# Side-chain replacements in an antibody Fv against a gammaproteobacterial orphan protein

The target is an orphan protein from Gammaproteobacteria.

Target sequence: MTHDLPLPLYKKLTVTFRVEPGCLGPDGIEHIEGFCKFAKKEVARLDSDFVRWVITPRYDKTLLETEYKTNNKRLDHDKAEKYLRVFGKELDDFEEHLQDKLSLLIDQYLGR

Starting Fv, numbered sequentially along each chain: VH: QVQLQESGPGLVKPSETLSLTCTVSGFSRIRYDMHWVRQAPGKGLEWLGVILRFGTTYYNTPFTSRLTISVDTSKNQFSLKLSSVTAADTAVYYCAREDNEGNIHWGQGTLVTVSS VL: EIVLTQSPDFQSVTPKEKVTITCRASQSVKKNLHWYQQKPDQSPKLLIKHASTLLSGIPSRFSGSGSGTDFTLTINSLEAEDAATYYCQQAESDPSTFGQGTKLEIK

In silico complex, binder last:
Amino acid sequence: MTHDLPLPLYKKLTVTFRVEPGCLGPDGIEHIEGFCKFAKKEVARLDSDFVRWVITPRYDKTLLETEYKTNNKRLDHDKAEKYLRVFGKELDDFEEHLQDKLSLLIDQYLGR
Amino acid sequence: QVQLQESGPGLVKPSETLSLTCTVSGFSRIRYDMHWVRQAPGKGLEWLGVILRFGTTYYNTPFTSRLTISVDTSKNQFSLKLSSVTAADTAVYYCAREDNEGNIHWGQGTLVTVSS
Amino acid sequence: EIVLTQSPDFQSVTPKEKVTITCRASQSVKKNLHWYQQKPDQSPKLLIKHASTLLSGIPSRFSGSGSGTDFTLTINSLEAEDAATYYCQQAESDPSTFGQGTKLEIK
């Protein structure tokens, strides 16, 4: 084991996922704040020994859908990949799993 | 490197359904938004619709009653169906993939002619 | 629906000159405005995303500016290979929309 778990917050990987209101349908702007609050609670324990989750609306489409930080510094793709590999995670699989989880939470939140 | 290829019949009879498939090479299970755009001969680009990465679809207003866009995520394959076609639907049809950085990659397009 | 109006519709231009194409949106699209180049019998090619971000591999003579409702594509020193039709596209709001196009020809 390369680290004592759970990590302190400043060492955790902060994973921000931004959800576009349109993903919730035509009335998505009315749902998006409530959904993000719901989704954050639902994913809070996922990999929580080393991940801190931020689920937030994507009001600015020029911002990335997924953003990685540690110690308040943004990680590019390669650095995020290296971080996750320390904990036995591959970046692409991590992102696919997150998208699958969010898809299910969207359906649940909207009663679909 | 992502490449997109549209495929389907080049000729469709009036009143029938136009059916196209967009196949994405360089397969990734990460979901992206997929757009359909057409261009009538000698005319500009016309946005038809999109299927967003979590399955929600939006159609351009004139097409809401005739257009269906769908995805088979296991094959990374996107489909367009346009019902009740007329000669006005003759166009080159493109699929285009929008990634999460705003990069947009277009297919090479396929001409569909609506004629008796 | 957000209407994009390009100006001019057509321009015949001498090589090495500066070309300016404008795109006006009927309501704010923030910076979610893209510019495409399309040559005959080819698919559109994304030149600039988010009003001003030049894509990799696009010559530096191309630039974009603007936000909100008024946007400009500039070609600082026109080359013969730049003869094409240029489109703006807004991606802020669904349905996404395109401008009517600007055709550039070389004299």

Every structure and every effect on binding described here comes from computation, not from experiment.

## Step 1

VH L52G with VL N32E is predicted to be severely damaging relative to the starting design, which remains the incumbent, or best design so far. VH Leu52, in CDR-H2, rests against target Gly22 and Cys23, and VL Asn32, in CDR-L1, against target Lys61. Glycine removes a hydrophobic side chain and glutamate adds a charge, but the variant cannot be placed reliably on the target, so its contacts are unknown.

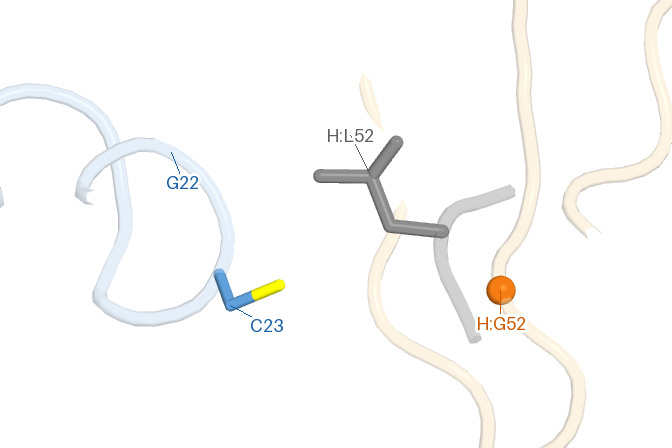
VH L52G overlaid on the incumbent's pose near target Gly22 and Cys23, with the old side chain gray, the new residue orange and the target blue. Dashes in these pictures mark polar contacts in a single prediction; some don't hold up in repeat predictions, and the text doesn't count them.

## Step 2

Combining VH R53Y and Y58V is also predicted to be severely damaging. In the incumbent's CDR-H2, Arg53 forms a salt bridge with target Glu65, and Tyr58 hydrogen-bonds to the backbone of target Gly22 and Gly25. No dependable pose emerges, plausibly because tyrosine lacks the charge for the first interaction and valine the reach and hydroxyl for the second.

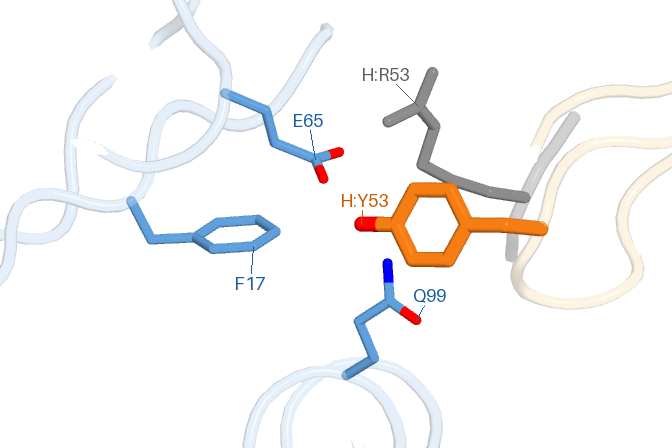
VH R53Y overlaid on the incumbent's pose, with target Phe17, Glu65 and Gln99.

## Step 3

VH I30V and VL K30R are predicted to be tolerated, with no gain, and are not kept. The smaller valine in CDR-H1 still touches target Asp92 but exchanges target Glu96 for Glu95. In CDR-L1, arginine hydrogen-bonds to the backbone of target Tyr59, a residue that lysine only grazes. An added hydrogen bond need not improve a design.

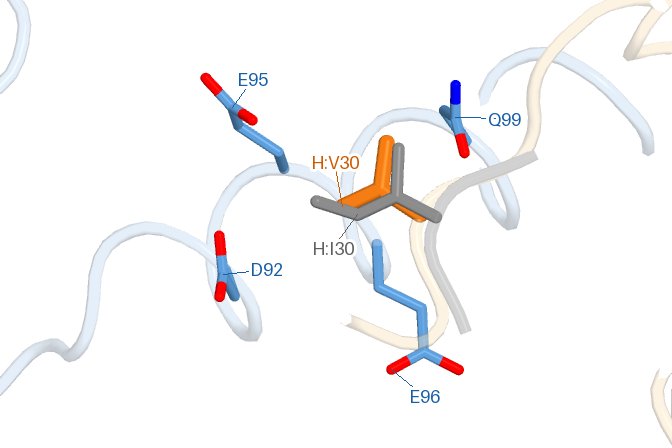
VH I30V among target Asp92, Glu95, Glu96 and Gln99.

## Step 4

Together, VH N100G and G102N are predicted to be advantageous, and the variant becomes the incumbent. In CDR-H3, Gly100 gives up asparagine's packing against target Glu65 but keeps the backbone hydrogen bond to target Arg58. VH Asn102 adds another bond to that arginine, where glycine has no steady contact. Relief of crowding, the new bond or both could account for the gain.

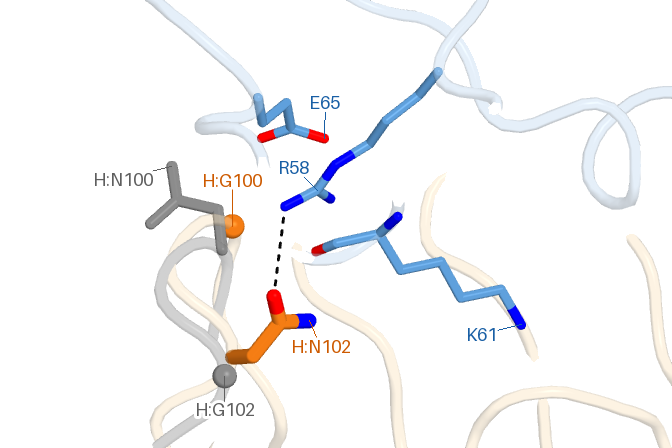
VH N100G and G102N with target Arg58, Lys61 and Glu65.

## Step 5

At the same positions, VH G100L and N102H are predicted to be strongly damaging. Histidine still bonds to target Arg58 and also engages target Lys61. Leucine, however, loses the backbone bond to target Arg58, and VH Arg53 stops packing against target Glu65. A bulky hydrophobic group may fit poorly among these charges.

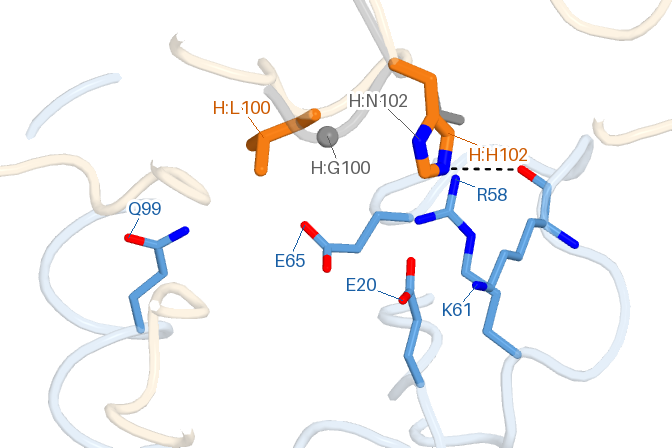
VH G100L and N102H near target Arg58, Lys61 and Glu65.

## Step 6

VH G100E with VL A91V is predicted to be damaging. Valine preserves the CDR-L3 backbone bond to target Lys61. Glutamate loses the backbone bond to target Arg58 and lies against target Glu65, bringing two acids together, which makes it the likelier cause.

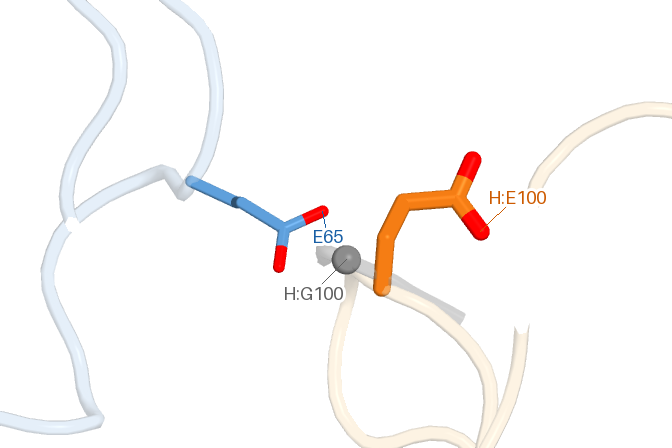
VH G100E beside target Glu65.

## Step 7

The pair VH R31W and L52Q is predicted to be severely damaging. In CDR-H1, Arg31 forms a salt bridge with target Asp100 and holds target Gln99 through packing and a backbone hydrogen bond; tryptophan merely brushes that glutamine. VH Gln52 trades leucine's packing for a bond to the backbone of target Cys23. Lost packing at either site could contribute.

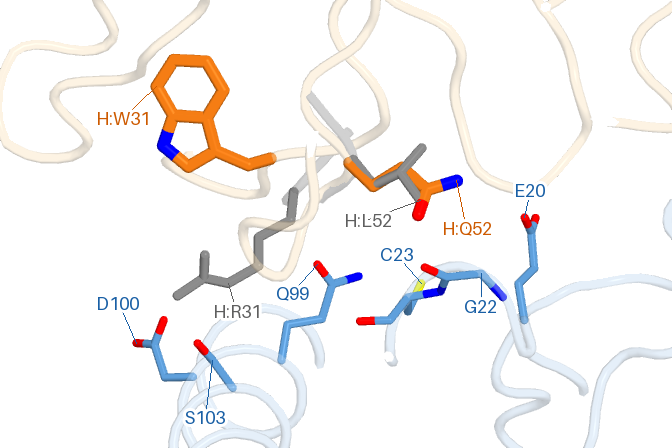
VH L52Q and R31W with target Gly22, Cys23, Gln99 and Asp100.

## Step 8

Introducing VH I30P and VL N32D is predicted to be strongly damaging. Aspartate gains a salt bridge with target Lys61, but proline loses most of isoleucine's contact with target Glu95, and VH Leu52 no longer packs against target Gly22. Proline restricts the backbone and may distort CDR-H1 enough to outweigh the new charge pair.

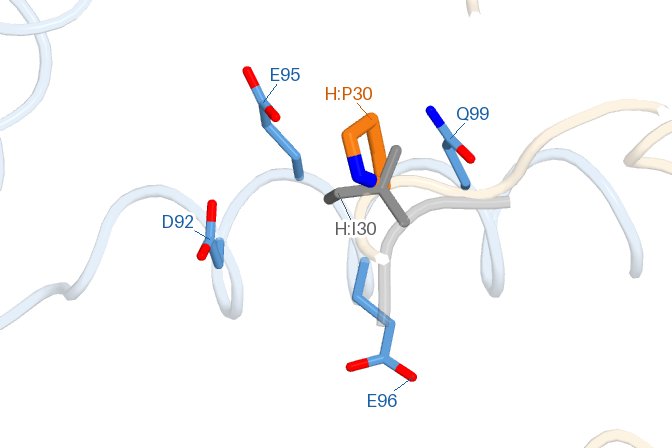
VH I30P with target Asp92, Glu95, Glu96 and Gln99.

## Step 9

VH I30Y and F54L are predicted to be damaging. In CDR-H2, Phe54 nestles among target Phe17, Cys23, Gln99, Leu102, Ser103 and Ile106, a largely hydrophobic pocket. Leucine no longer reaches target Phe17 or Leu102, so it probably underfills the space. VH Tyr30 only skims target Glu96, and its CDR-H1 neighbors lose contacts, so both replacements may cost something.

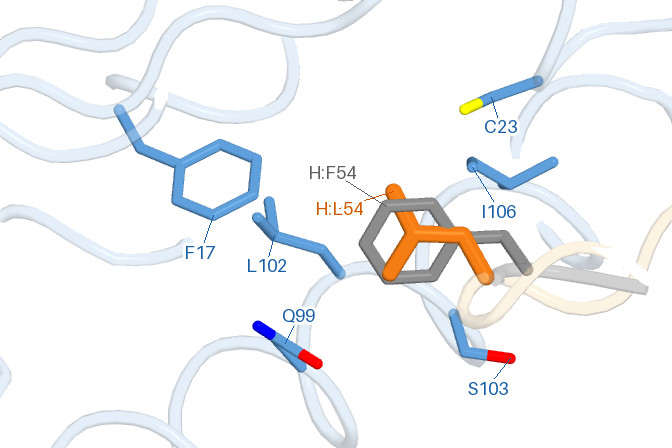
VH F54L among target Phe17, Cys23, Leu102 and Ile106.

## Step 10

VH R31H, together with the reversion VH G100N, is predicted to be severely damaging. Histidine replaces the salt bridge to target Asp100 with a hydrogen bond and loses the backbone bond to target Gln99. Asparagine again presses against target Glu65 while keeping the backbone bond to target Arg58. These modest changes do not fully explain so large an effect.

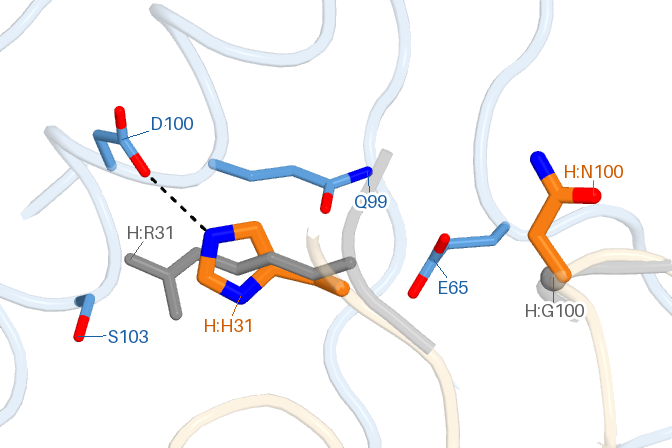
VH R31H and G100N with target Glu65, Gln99 and Asp100.

## Step 11

The combination of VH I30V and L52K is predicted to be advantageous, and both pass into the incumbent. Lysine's aliphatic stem retains the packing against target Gly22 and Cys23, while its amine forms a salt bridge with target Glu20. That acid lies near VH Asp33, so the positive charge may also ease their repulsion. Valine makes only glancing contacts and belongs to a neutral pair in step 3, which suggests, without proving, that lysine supplies the gain.

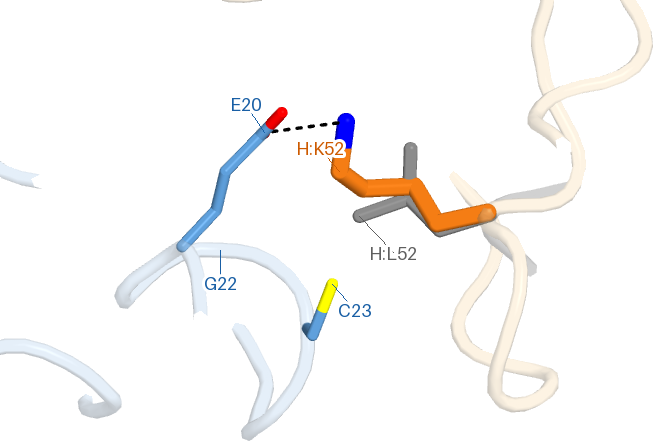
VH L52K with target Glu20, Gly22 and Cys23.

## Step 12

Against the new incumbent, VH R31Q with G100H is predicted to be damaging. Glutamine keeps the backbone bond to target Gln99 but loses the packing there and the salt bridge to target Asp100. VH Gly100 in this incumbent bonds through its backbone to both target Arg58 and the backbone of target Glu65. Histidine forfeits both bonds and leans on that glutamate instead.

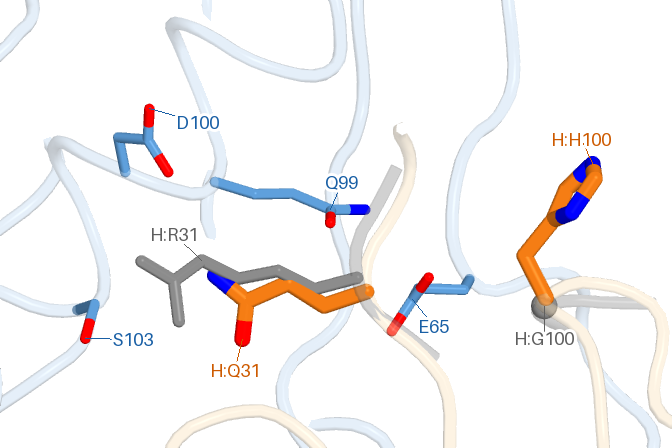
VH R31Q and G100H near target Glu65, Gln99 and Asp100.

## Step 13

Paired with VL K30R, VH R31Q is predicted to be tolerated, leaving the incumbent in place. Glutamine retains both packing and the backbone bond at target Gln99, and VL Arg30 again bonds to the backbone of target Tyr59. The salt bridge to target Asp100 is either dispensable or compensated.

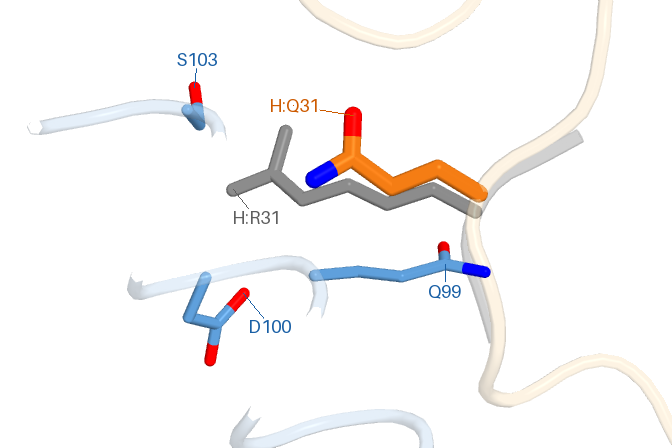
VH R31Q with target Gln99, Asp100 and Ser103.

## Step 14

VH R31Q with VL L55I is likewise predicted to be tolerated, and is not adopted. VL position 55, in CDR-L2, makes no lasting target contact with either side chain, so direct compensation from it is unlikely. Glutamine keeps its hold on target Gln99 and adds a bond to that residue's backbone, apparently enough to stand in for arginine.

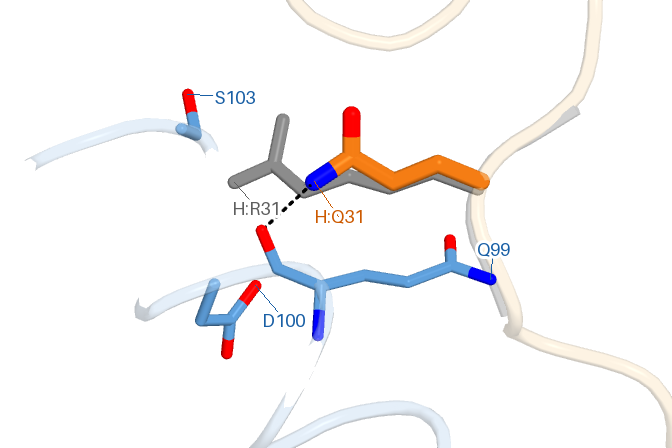
VH R31Q beside target Gln99, Asp100 and Ser103.

## Step 15

When VL A91I accompanies VH R31Q, the pair is predicted to be tolerated, and the incumbent stands. Glutamine again holds target Gln99. Isoleucine keeps the backbone bond to target Lys61, although VL Glu92 loses its own. With R31Q neutral in three pairings, VH G100H is the probable source of the loss in step 12.

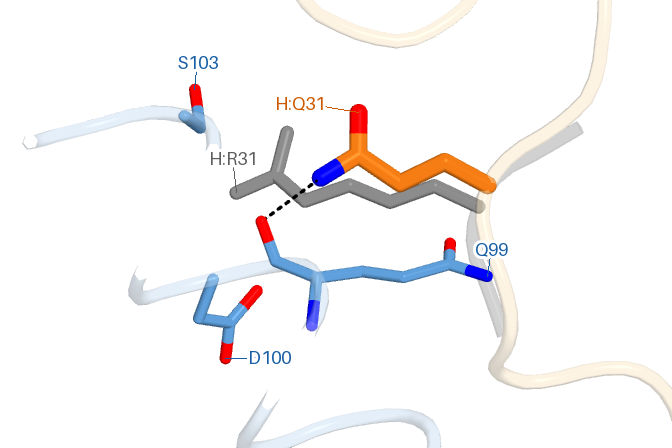
VH R31Q near target Gln99, Asp100 and Ser103.

## Step 16

VH F54D and Y58T are predicted to be severely damaging. The model finds no convincing placement, so only the old contacts offer clues. Aspartate would put a charge into the hydrophobic pocket around target Phe17, Leu102 and Ile106, and threonine is probably too short to bond to the backbone of target Gly22 and Gly25.

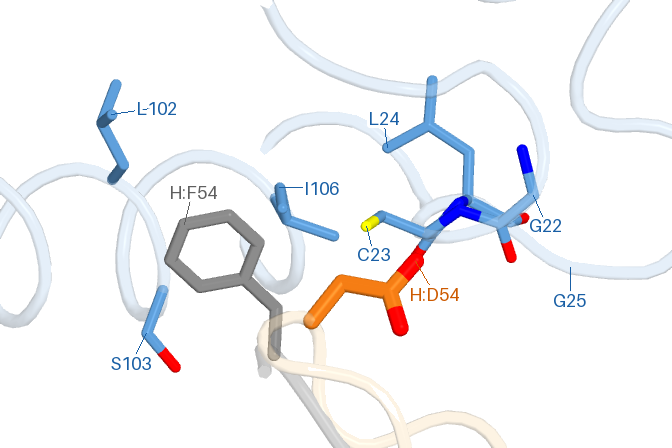
VH F54D overlaid on the incumbent's pose, with target Cys23, Leu102, Ser103 and Ile106.

## Step 17

The replacements VH R31Y and N102W are predicted to be damaging. Tyrosine lies against target Glu96, Gln99 and Asp100 and hydrogen-bonds to the last, but lacks arginine's salt bridge and backbone bond. Tryptophan loses asparagine's bond to target Arg58 and finds no stable partner. Aromatic bulk seems a poor substitute for these polar interactions.

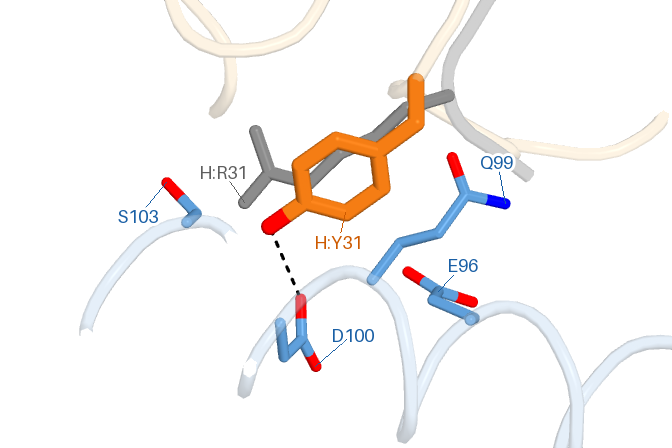
VH R31Y with target Glu96, Gln99, Asp100 and Ser103.

## Step 18

VH R31L combined with G100K is predicted to be damaging. Leucine has only a faint contact with target Gln99 and cannot pair with target Asp100. Lysine gains a salt bridge to target Glu95 but loses glycine's backbone bonds to target Arg58 and Glu65. The new charge pair apparently does not repay these losses.

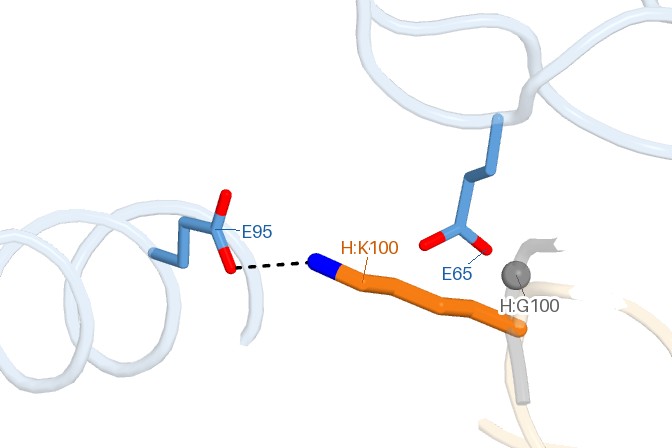
VH G100K with target Glu65 and Glu95.

## The resulting design

The best design is the incumbent from step 11, which carries VH I30V, L52K, N100G and G102N with an unchanged VL. It is predicted to bind far better than the starting design, and its interface is modelled with confidence.

Final Fv: VH: QVQLQESGPGLVKPSETLSLTCTVSGFSRVRYDMHWVRQAPGKGLEWLGVIKRFGTTYYNTPFTSRLTISVDTSKNQFSLKLSSVTAADTAVYYCAREDGENNIHWGQGTLVTVSS VL: EIVLTQSPDFQSVTPKEKVTITCRASQSVKKNLHWYQQKPDQSPKLLIKHASTLLSGIPSRFSGSGSGTDFTLTINSLEAEDAATYYCQQAESDPSTFGQGTKLEIK

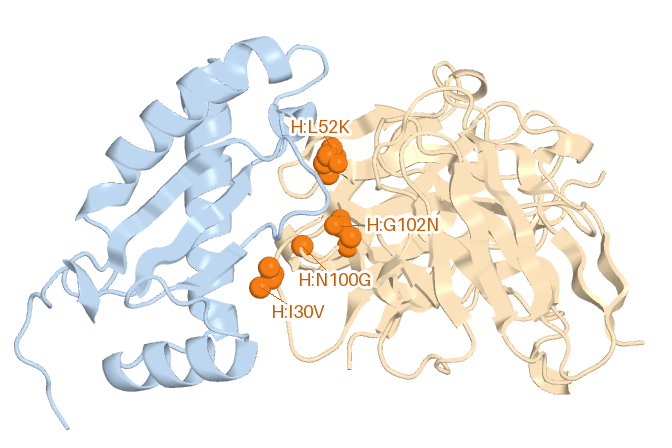
The whole final complex, with the target pale blue, the Fv pale orange and the side chains that differ from the start as orange spheres.

## What this target wants from a binder

Because every step changes two residues, preferences at single positions are inferences. In CDR-H2, the predictions favor an aromatic ring at VH 54 to fill the hydrophobic pocket, and a long, positive side chain at VH 52 that both packs and pairs with target Glu20. They also favor keeping VH Arg53 opposite target Glu65 and VH Tyr58 against the backbone of target Gly22 and Gly25.

In CDR-H3, they favor glycine at VH 100, probably because it lets the backbone approach target Arg58 and Glu65 without crowding, and a compact polar residue, asparagine, at VH 102. At VH 31, arginine or glutamine preserves the backbone bond to target Gln99. VL appears more permissive at positions 30, 55 and 91.

The predictions disfavor adding a side chain at VH 100, removing the CDR-H2 aromatic rings, placing proline at VH 30, and putting leucine or an aromatic residue at VH 31. A new salt bridge accompanies a predicted gain only where the existing packing and backbone hydrogen bonds largely survive.